Fitting a nanobody to PemK

This site on PemK, a growth inhibitor from Hyphomicrobiales, poses a problem of mixed chemistry. Small hydrophobic patches lie among lysines, arginines and acidic groups, so a binder must cover nonpolar surface while leaving each charge either paired or exposed to water. All structures and outcomes here are computed predictions, untested by experiment.

Target sequence: MKRGDVVIVAAQGEHGKPRPALVVQNDLIDDVDTTLVCLITTSTEISAAFRLAVAPNASNGLVDHSHVMLDKTTMVLRRKCRAVVGRLSDAQMADVDLRLAFVLGLGG

Starting nanobody: QVQLVESGGGLVQPGGSLRLSCAASGFTLSDHAMNWVRQPPGKGLEWVSGIWRNGNVKTYADSVEGRFTIIRDNDKKMVYLQMTSLKTEDTAVYYCAREPGGGLSDAPLGSGVEGQGTQVTVSS

This is the structural model for those sequences.
């Protein structure tokens, strides 16, 4: 499981329904039992600049038009990542980098 | 008209097995992910299992993993839940639920429920 992977994560709370998420933790941080992910939604509503639209394809493993919600970064246990279904392209991850920097207030 | 008809429930002893069926009509089943959800006595809905439209991704609640298997047959317009090693805690009304898209989403658990459900009772 590496940065840029699309994974299926068990959601916490009363619903318990798992959903796709994007791994965003630096791969050099590998001696902890958690990772950071951005949740992925299938909402078709126009997103703010901090949401990246992703068309489904064989490489990313998604089956619906989706948005990576870079405002919904959360910590999950690595063992709760049920499956890697694909990964985003390097170009998409560069775009993720810019949007995460915006959300986190890095570089102004 | 979207319809989901659940069947196959019944009374079973702990350790027993059941196979639940969900007959789908009024929509193209192969376009949608499907879930099983359940309502234990006196409690709200809880998610049990889900399967993406293409069947390649199957997911389970921790409490049923290793005991339950979700199955879809798009040609026959059926979804199944094969249950084994049943426990008294599995007693509930079971519903199948339709996702709006081809994978599991943040849609509320009850939003895709259309049928009356099927009662599973696990009692010694």
């Amino acid at each position: 499981m590496k940065r840029g992977d699309v994974v299926i994560v068990a959601a916490q709370g009363e619903h318990g329904k798992p959903r796709p998420a994007l791994v965003v933790q630096n791969d050099l941080i590998d001696d902890v039992d958690t990772t950071l992910v951005c949740l992925i939604t299938t909402s078709t509503e126009i997103s703010a600049a901090f949401r990246l639209a992703v068309a489904p394809n064989a490489s990313n493993g998604l089956v619906d038009h989706s948005h990576v919600m870079l405002d919904k970064t959360t910590m999950v246990l690595r063992r709760k990542c049920r499956a890697v279904v694909g990964r985003l392209s390097d170009a998409q991850m560069a775009d993720v980098d810019l949007r995460l920097a915006f959300v986190l207030g890095l570089g102004g | 008209q979207v319809q989901l008809v659940e069947s196959g429930g019944g009374l079973v002893q702990p350790g027993g097995s059941l196979r639940l069926s969900c007959a789908a009509s009024g929509f193209t089943l192969s376009d949608h992910a499907m879930n099983w959800v359940r309502q234990p006595p006196g409690k709200g809905l809880e998610w049990v299992s889900g399967i993406w439209r293409n069947g390649n991704v199957k997911t389970y609640a921790d409490s049923v993993e290793g005991r339950f298997t979700i199955i879809r047959d798009n040609d026959k317009k059926m979804v199944y839940l094969q249950m084994t090693s049943l426990k008294t805690e599995d007693t509930a009304v079971y519903y199948c639920a339709r996702e709006p898209g081809g994978g599991l989403s943040d849609a509320p658990l009850g939003s895709g429920v259309e049928g009356q459900g099927t009662q599973v009772t696990v009692s010694s």

Numbering runs sequentially along each chain, without an antibody scheme. Every swap is made in the nanobody, and each variant is built on and compared with the current lead, initially the starting design.

1. What happens on changing glycine 102 to asparagine, where the backbone hydrogen-bonds to PemK's Asp64? Predicted affinity falls sharply. No reliable pose emerges, so contacts cannot explain the loss.

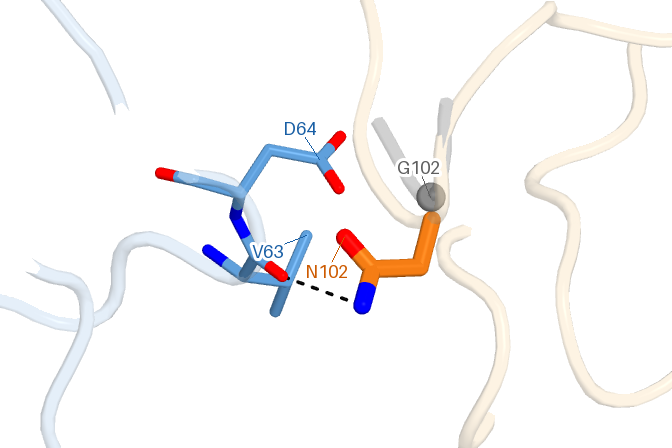
Glycine 102 to asparagine beside target Val63 and Asp64, with the old residue gray, the new one orange and the target's residues blue. Each close-up shows one of several predicted models, with close polar atoms joined by dashes; the discussion ignores those that don't recur across predictions.

2. How about glycine 102 to arginine, at that same contact with target Asp64? This variant is a poorer predicted binder. Arginine keeps the backbone bond and rests against target Val63, so the cost has no obvious source at the interface.

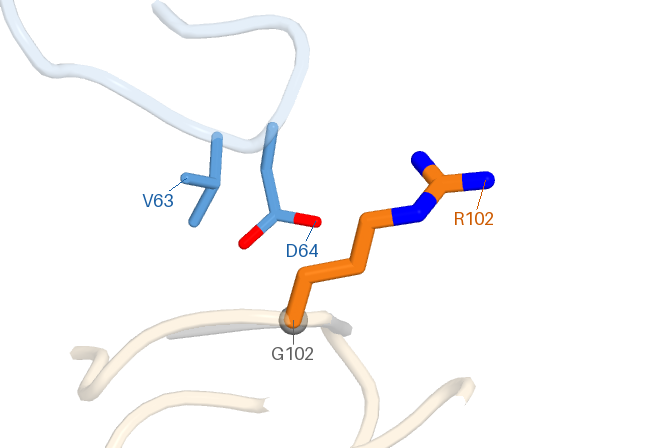
Glycine 102 to arginine, with target Val63 and Asp64.

3. What follows from aspartate 106 to tyrosine, which replaces the salt-bridge partner of PemK's Arg19? Predicted affinity hardly moves. Tyrosine only grazes target Lys17, Arg19 and Thr41, suggesting that the bridge is dispensable here. Aspartate stays.

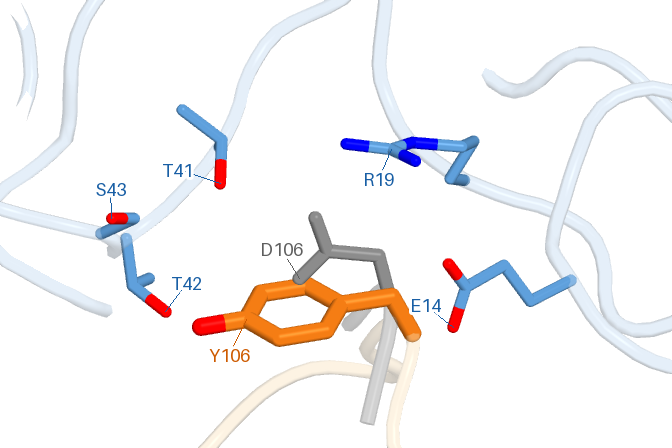
Aspartate 106 to tyrosine, near target Arg19 and Thr41.

4. Does swapping alanine 107 to phenylalanine matter, given its backbone hydrogen bond to target Lys17? Predicted affinity is about the same, and alanine is retained. The bond survives, probably because it needs no particular side chain.

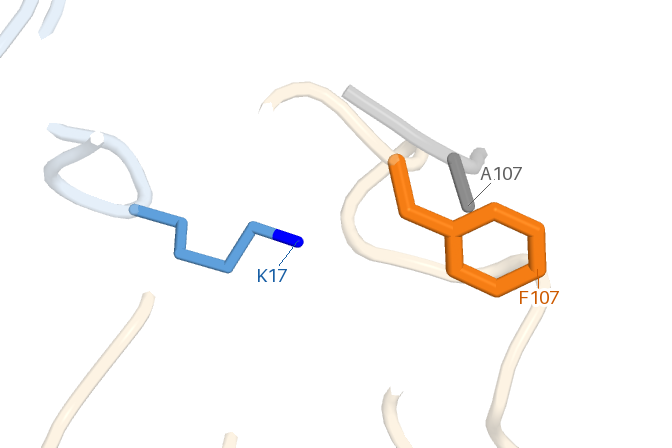
Alanine 107 to phenylalanine, beside target Lys17.

5. What if glycine 102 to methionine accompanies serine 105 to glycine, where the backbone bonds to target Asp64 and Lys17 respectively? The pair makes a far poorer predicted binder. The complex cannot be modelled with confidence, and neither swap can be singled out.

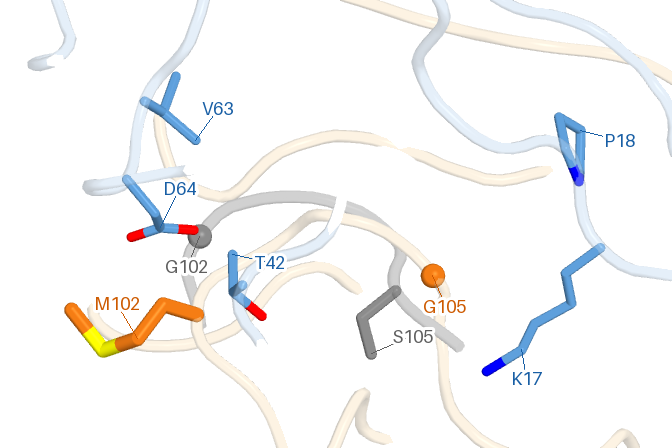
Glycine 102 to methionine and serine 105 to glycine, near target Lys17, Val63 and Asp64.

6. How does leucine 104 to phenylalanine fare, where leucine lies against PemK's Pro18? Predicted affinity rises, and this variant becomes the current lead. The ring reaches both Ile8 and Pro18 of the target, probably covering that hydrophobic patch more fully. Elsewhere, binder Glu46 and Asp106 gain hydrogen bonds to target His15 and Thr41, while binder Thr59 and Leu109 lose some packing.

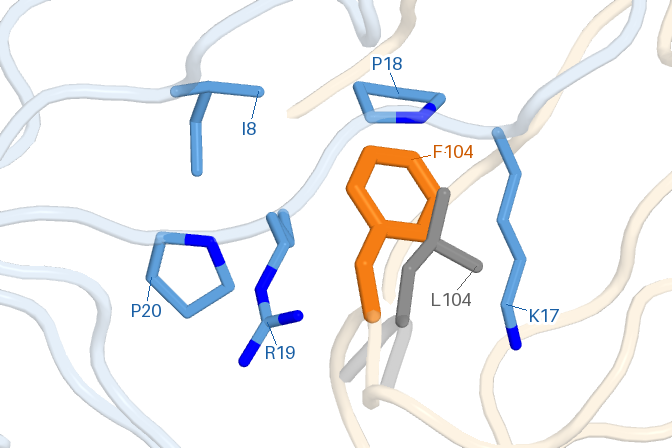
Leucine 104 to phenylalanine, with target Ile8, Pro18 and Pro20.

7. What comes of glycine 103 to leucine, at another backbone hydrogen bond to target Asp64? Predicted affinity holds roughly level, so glycine stays. Leucine gives up the bond but nestles against target Thr42 and Val63, while binder Arg53 forms a salt bridge with that same Asp64. Gains and losses plausibly cancel.

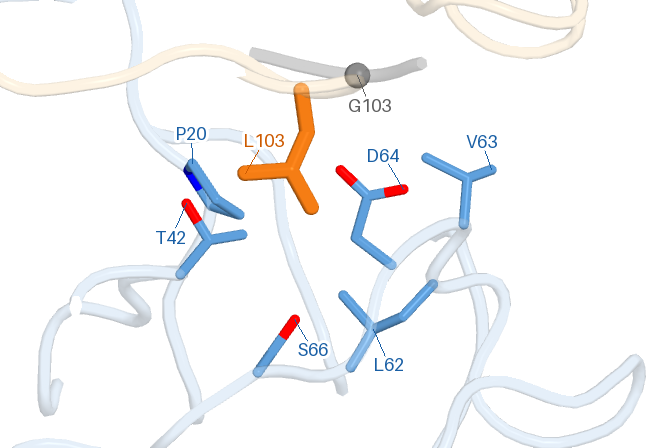
Glycine 103 to leucine, among target Thr42, Val63 and Asp64.

8. What does lysine 58 to isoleucine do, at a position with no lasting target contact? It gives a better predicted binder and is carried forward. Isoleucine makes no steady contact either, though binder Thr59, Asp106 and Leu109 now lean on target Arg82, Thr41 and Lys17 respectively. The effect may be indirect: isoleucine suits a strand, and removing a positive charge could help near a basic surface.

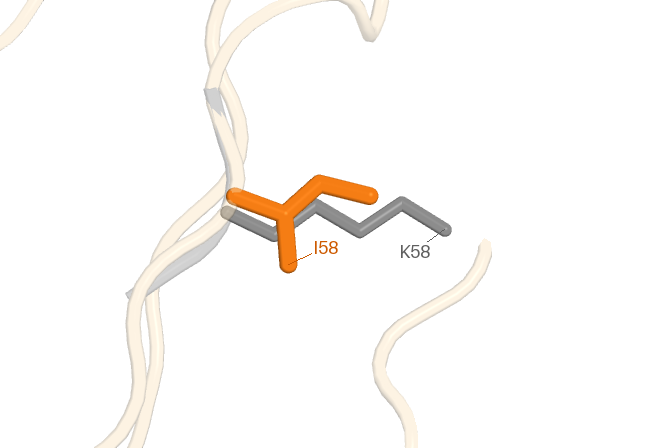
Lysine 58 to isoleucine, with no target residue close enough to draw.

9. What about glycine 102 to valine with glycine 103 to histidine, both at backbone bonds to target Asp64? Predicted affinity decreases steeply. Both new residues meet target Val63, and histidine hydrogen-bonds to its backbone and touches target Leu62. Neither bond to Asp64 survives, however, and the added contacts apparently cannot compensate.

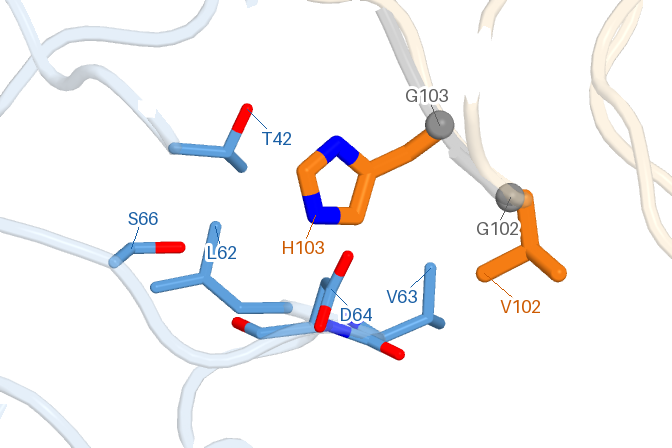
Glycine 102 to valine and glycine 103 to histidine, beside target Leu62, Val63 and Asp64.

10. How do valine 57 to tryptophan and phenylalanine 104 to isoleucine combine, when valine skims target Ile8 and Val85 and phenylalanine covers target Ile8 and Pro18? The result is a much poorer predicted binder. Tryptophan settles on PemK's Ile8, Ala83 and Val85, while isoleucine contacts its Lys17 instead of the former patch. Losing the ring at 104 may hurt, but the swaps are not separated.

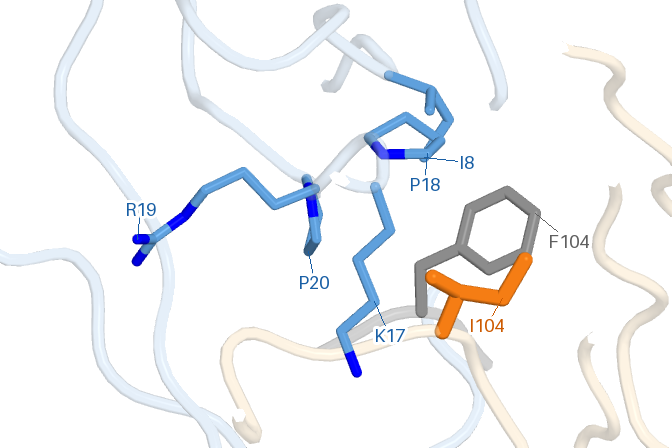
Phenylalanine 104 to isoleucine, near target Ile8, Lys17 and Pro18.

11. What is the effect of glycine 101 to threonine, where glycine just brushes target Asp64? Predicted affinity is essentially unchanged, and the current lead stands. Threonine sits against target Thr42 and Asp64, but packing lost by binder Asp106 and Leu109 may offset this.

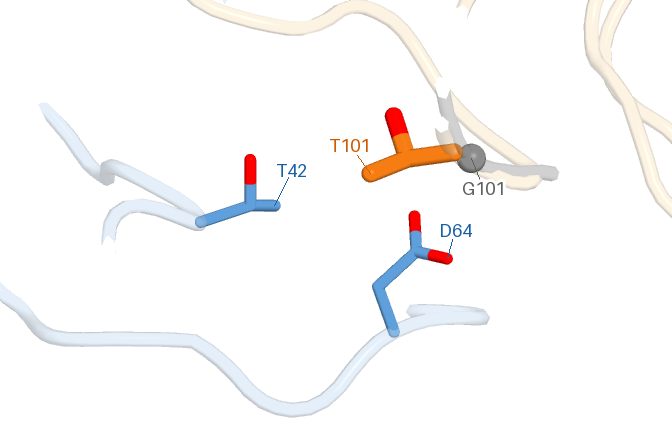
Glycine 101 to threonine, with target Thr42 and Asp64.

12. What if valine 57 to tryptophan, at the edge of target Ile8 and Val85, joins serine 105 to alanine, at the backbone bond to target Lys17? Predicted affinity falls a long way. Alanine keeps the bond and tryptophan touches target Ala83 and Val85, so the contacts leave the drop unexplained. Tryptophan is suspect because both variants carrying it fare badly, though neither isolates it.

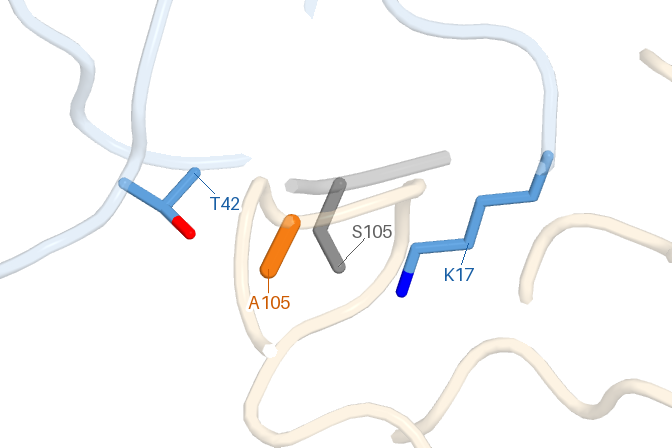
Serine 105 to alanine, near target Lys17 and Thr42.

13. What results from glycine 103 to lysine plus aspartate 106 to serine, where glycine bonds to target Asp64 and aspartate to target Arg19 and Thr41? This is a far poorer predicted binder. Lysine only skirts PemK's Gly61 and Val63, and serine makes glancing contacts around its Arg19 and Thr41. Loosening both parts of the binding loop at once is a likely cause.

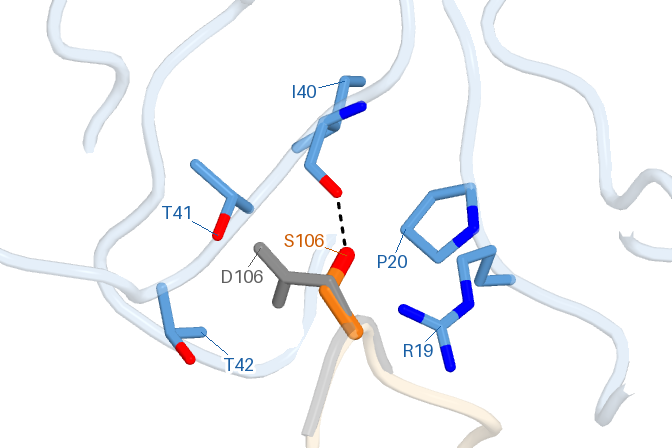
Aspartate 106 to serine near target Arg19 and Thr41, with the old binder laid onto the new pose.

14. How does arginine 53 to tyrosine fare alongside glycine 102 to lysine, when arginine has no steady partner and glycine's backbone bonds to target Asp64? Predicted affinity increases, and both swaps enter the current lead. Tyrosine and lysine each press against target Val63 and the backbone bond persists, although binder Trp52 leaves target Ile8. The ring and lysine's hydrocarbon stem may together bury the valine better, but neither earns the credit alone.

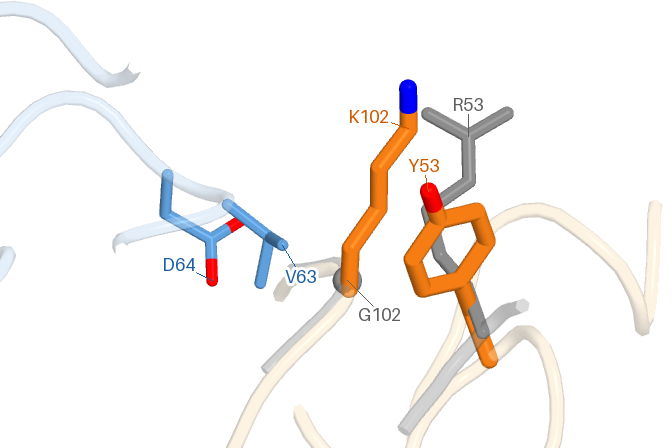
Arginine 53 to tyrosine and glycine 102 to lysine, with target Val63 and Asp64.

15. What about glycine 103 to tyrosine, at its backbone bond to target Asp64? Predicted affinity decreases greatly. The new ring lies on target Val63, while binder Trp52 and Tyr53 lose their hold there, and neither 102 nor 103 still bonds to Asp64. Tyrosine seems to crowd its neighbours off a patch they already cover.

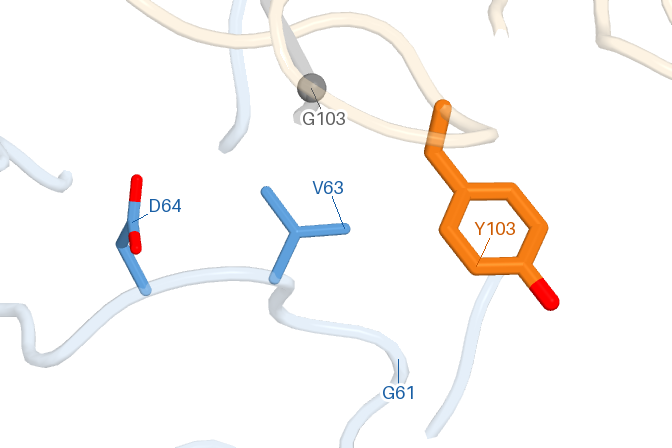
Glycine 103 to tyrosine, beside target Gly61, Val63 and Asp64.

16. What does aspartate 106 to glutamate do, where aspartate forms a salt bridge with target Arg19 and a hydrogen bond with target Thr41? Predicted affinity stays about level, and aspartate is kept. The longer acid holds on to the threonine but drops the bridge, again suggesting that this ion pair is optional.

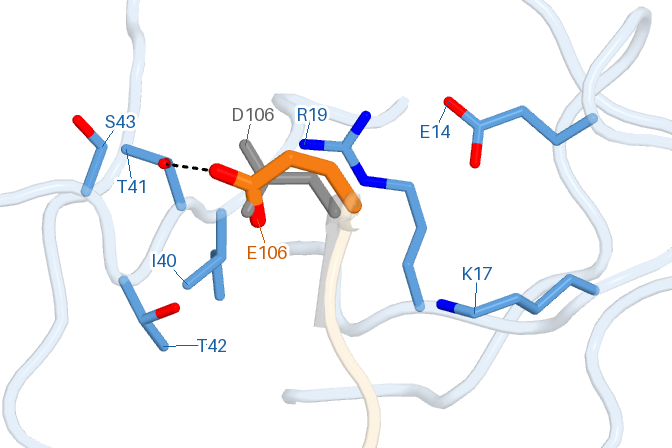
Aspartate 106 to glutamate, near target Lys17, Arg19 and Thr41.

17. And aspartate 106 to valine, at the same contacts with target Arg19 and Thr41? Valine makes a much poorer predicted binder. It touches the arginine without either polar bond, and binder Leu109 slips off target His15. Since tyrosine is tolerated in the starting design, lost charge alone is an unlikely explanation. A branched, wholly nonpolar side chain may suit these polar surroundings badly.

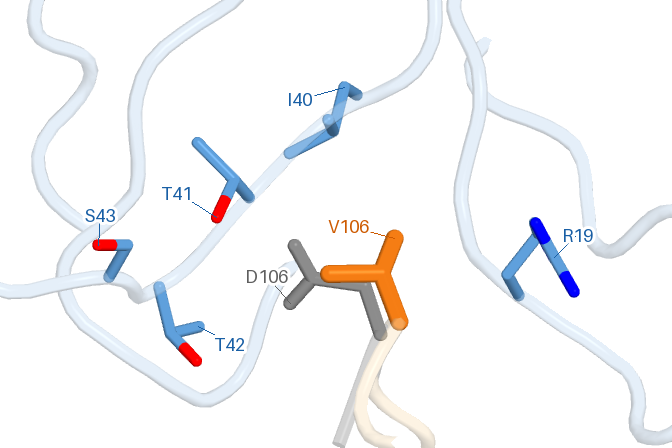
Aspartate 106 to valine, near target Arg19, Ile40 and Thr41.

18. What comes of glycine 101 to arginine with glycine 103 to histidine, where the first brushes target Asp64 and the second hydrogen-bonds to it? Predicted affinity falls heavily. Arginine touches that aspartate without forming a salt bridge, and histidine spreads over target Leu62, Val63 and Asp64 without the backbone bond. Binder Asp106 loses packing and binder Tyr60 loses its bond to target Arg82, so the added bulk may shift the wider interface.

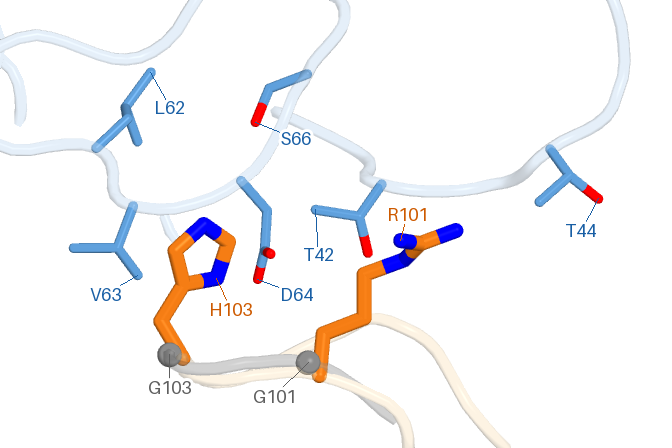
Glycine 101 to arginine and glycine 103 to histidine, near target Leu62, Val63 and Asp64.

The best design overall is variant 14, a far better predicted binder than the start, with a confidently modelled interface. It carries arginine 53 to tyrosine, lysine 58 to isoleucine, glycine 102 to lysine and leucine 104 to phenylalanine.

Final sequence: QVQLVESGGGLVQPGGSLRLSCAASGFTLSDHAMNWVRQPPGKGLEWVSGIWYNGNVITYADSVEGRFTIIRDNDKKMVYLQMTSLKTEDTAVYYCAREPGKGFSDAPLGSGVEGQGTQVTVSS

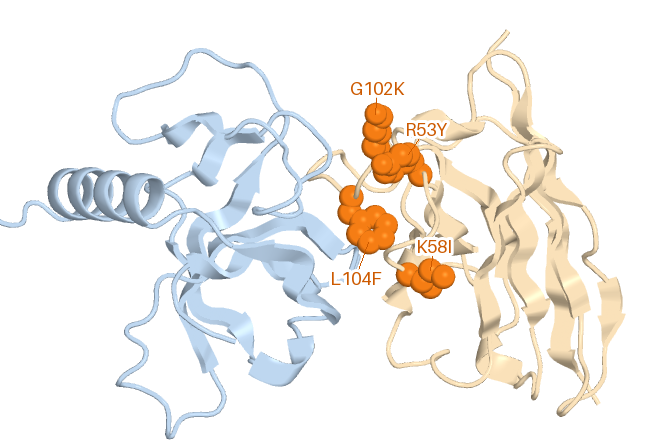
The whole final complex, with PemK pale blue, the nanobody pale orange and side chains that differ from the start as orange spheres.

For this target, the predictions favor aromatic cover for the hydrophobic patches: binder Phe104 on target Ile8 and Pro18, binder Trp47 along target Gly16 to Pro18, and binder Trp52 and Tyr53, joined by Lys102, around target Val63. Backbone hydrogen bonds hold the long binding loop, from positions 102 and 103 to target Asp64 and from 105 and 107 to target Lys17. Binder Asp62 pairs with target Lys80 and Arg82, and binder Glu99 with target Lys17, though no swap tests these acids.

The predictions also favor isoleucine over lysine at 58, glycine at 103 (with leucine tolerated in an earlier lead), and a side chain with a polar tip, such as aspartate or glutamate, at 106. They argue against tyrosine at 103, valine at 106, asparagine or arginine as lone swaps at 102 and, less certainly, histidine at 103 and tryptophan at 57. Above all, they disfavor extra packing that costs the loop its backbone hold on PemK's Asp64.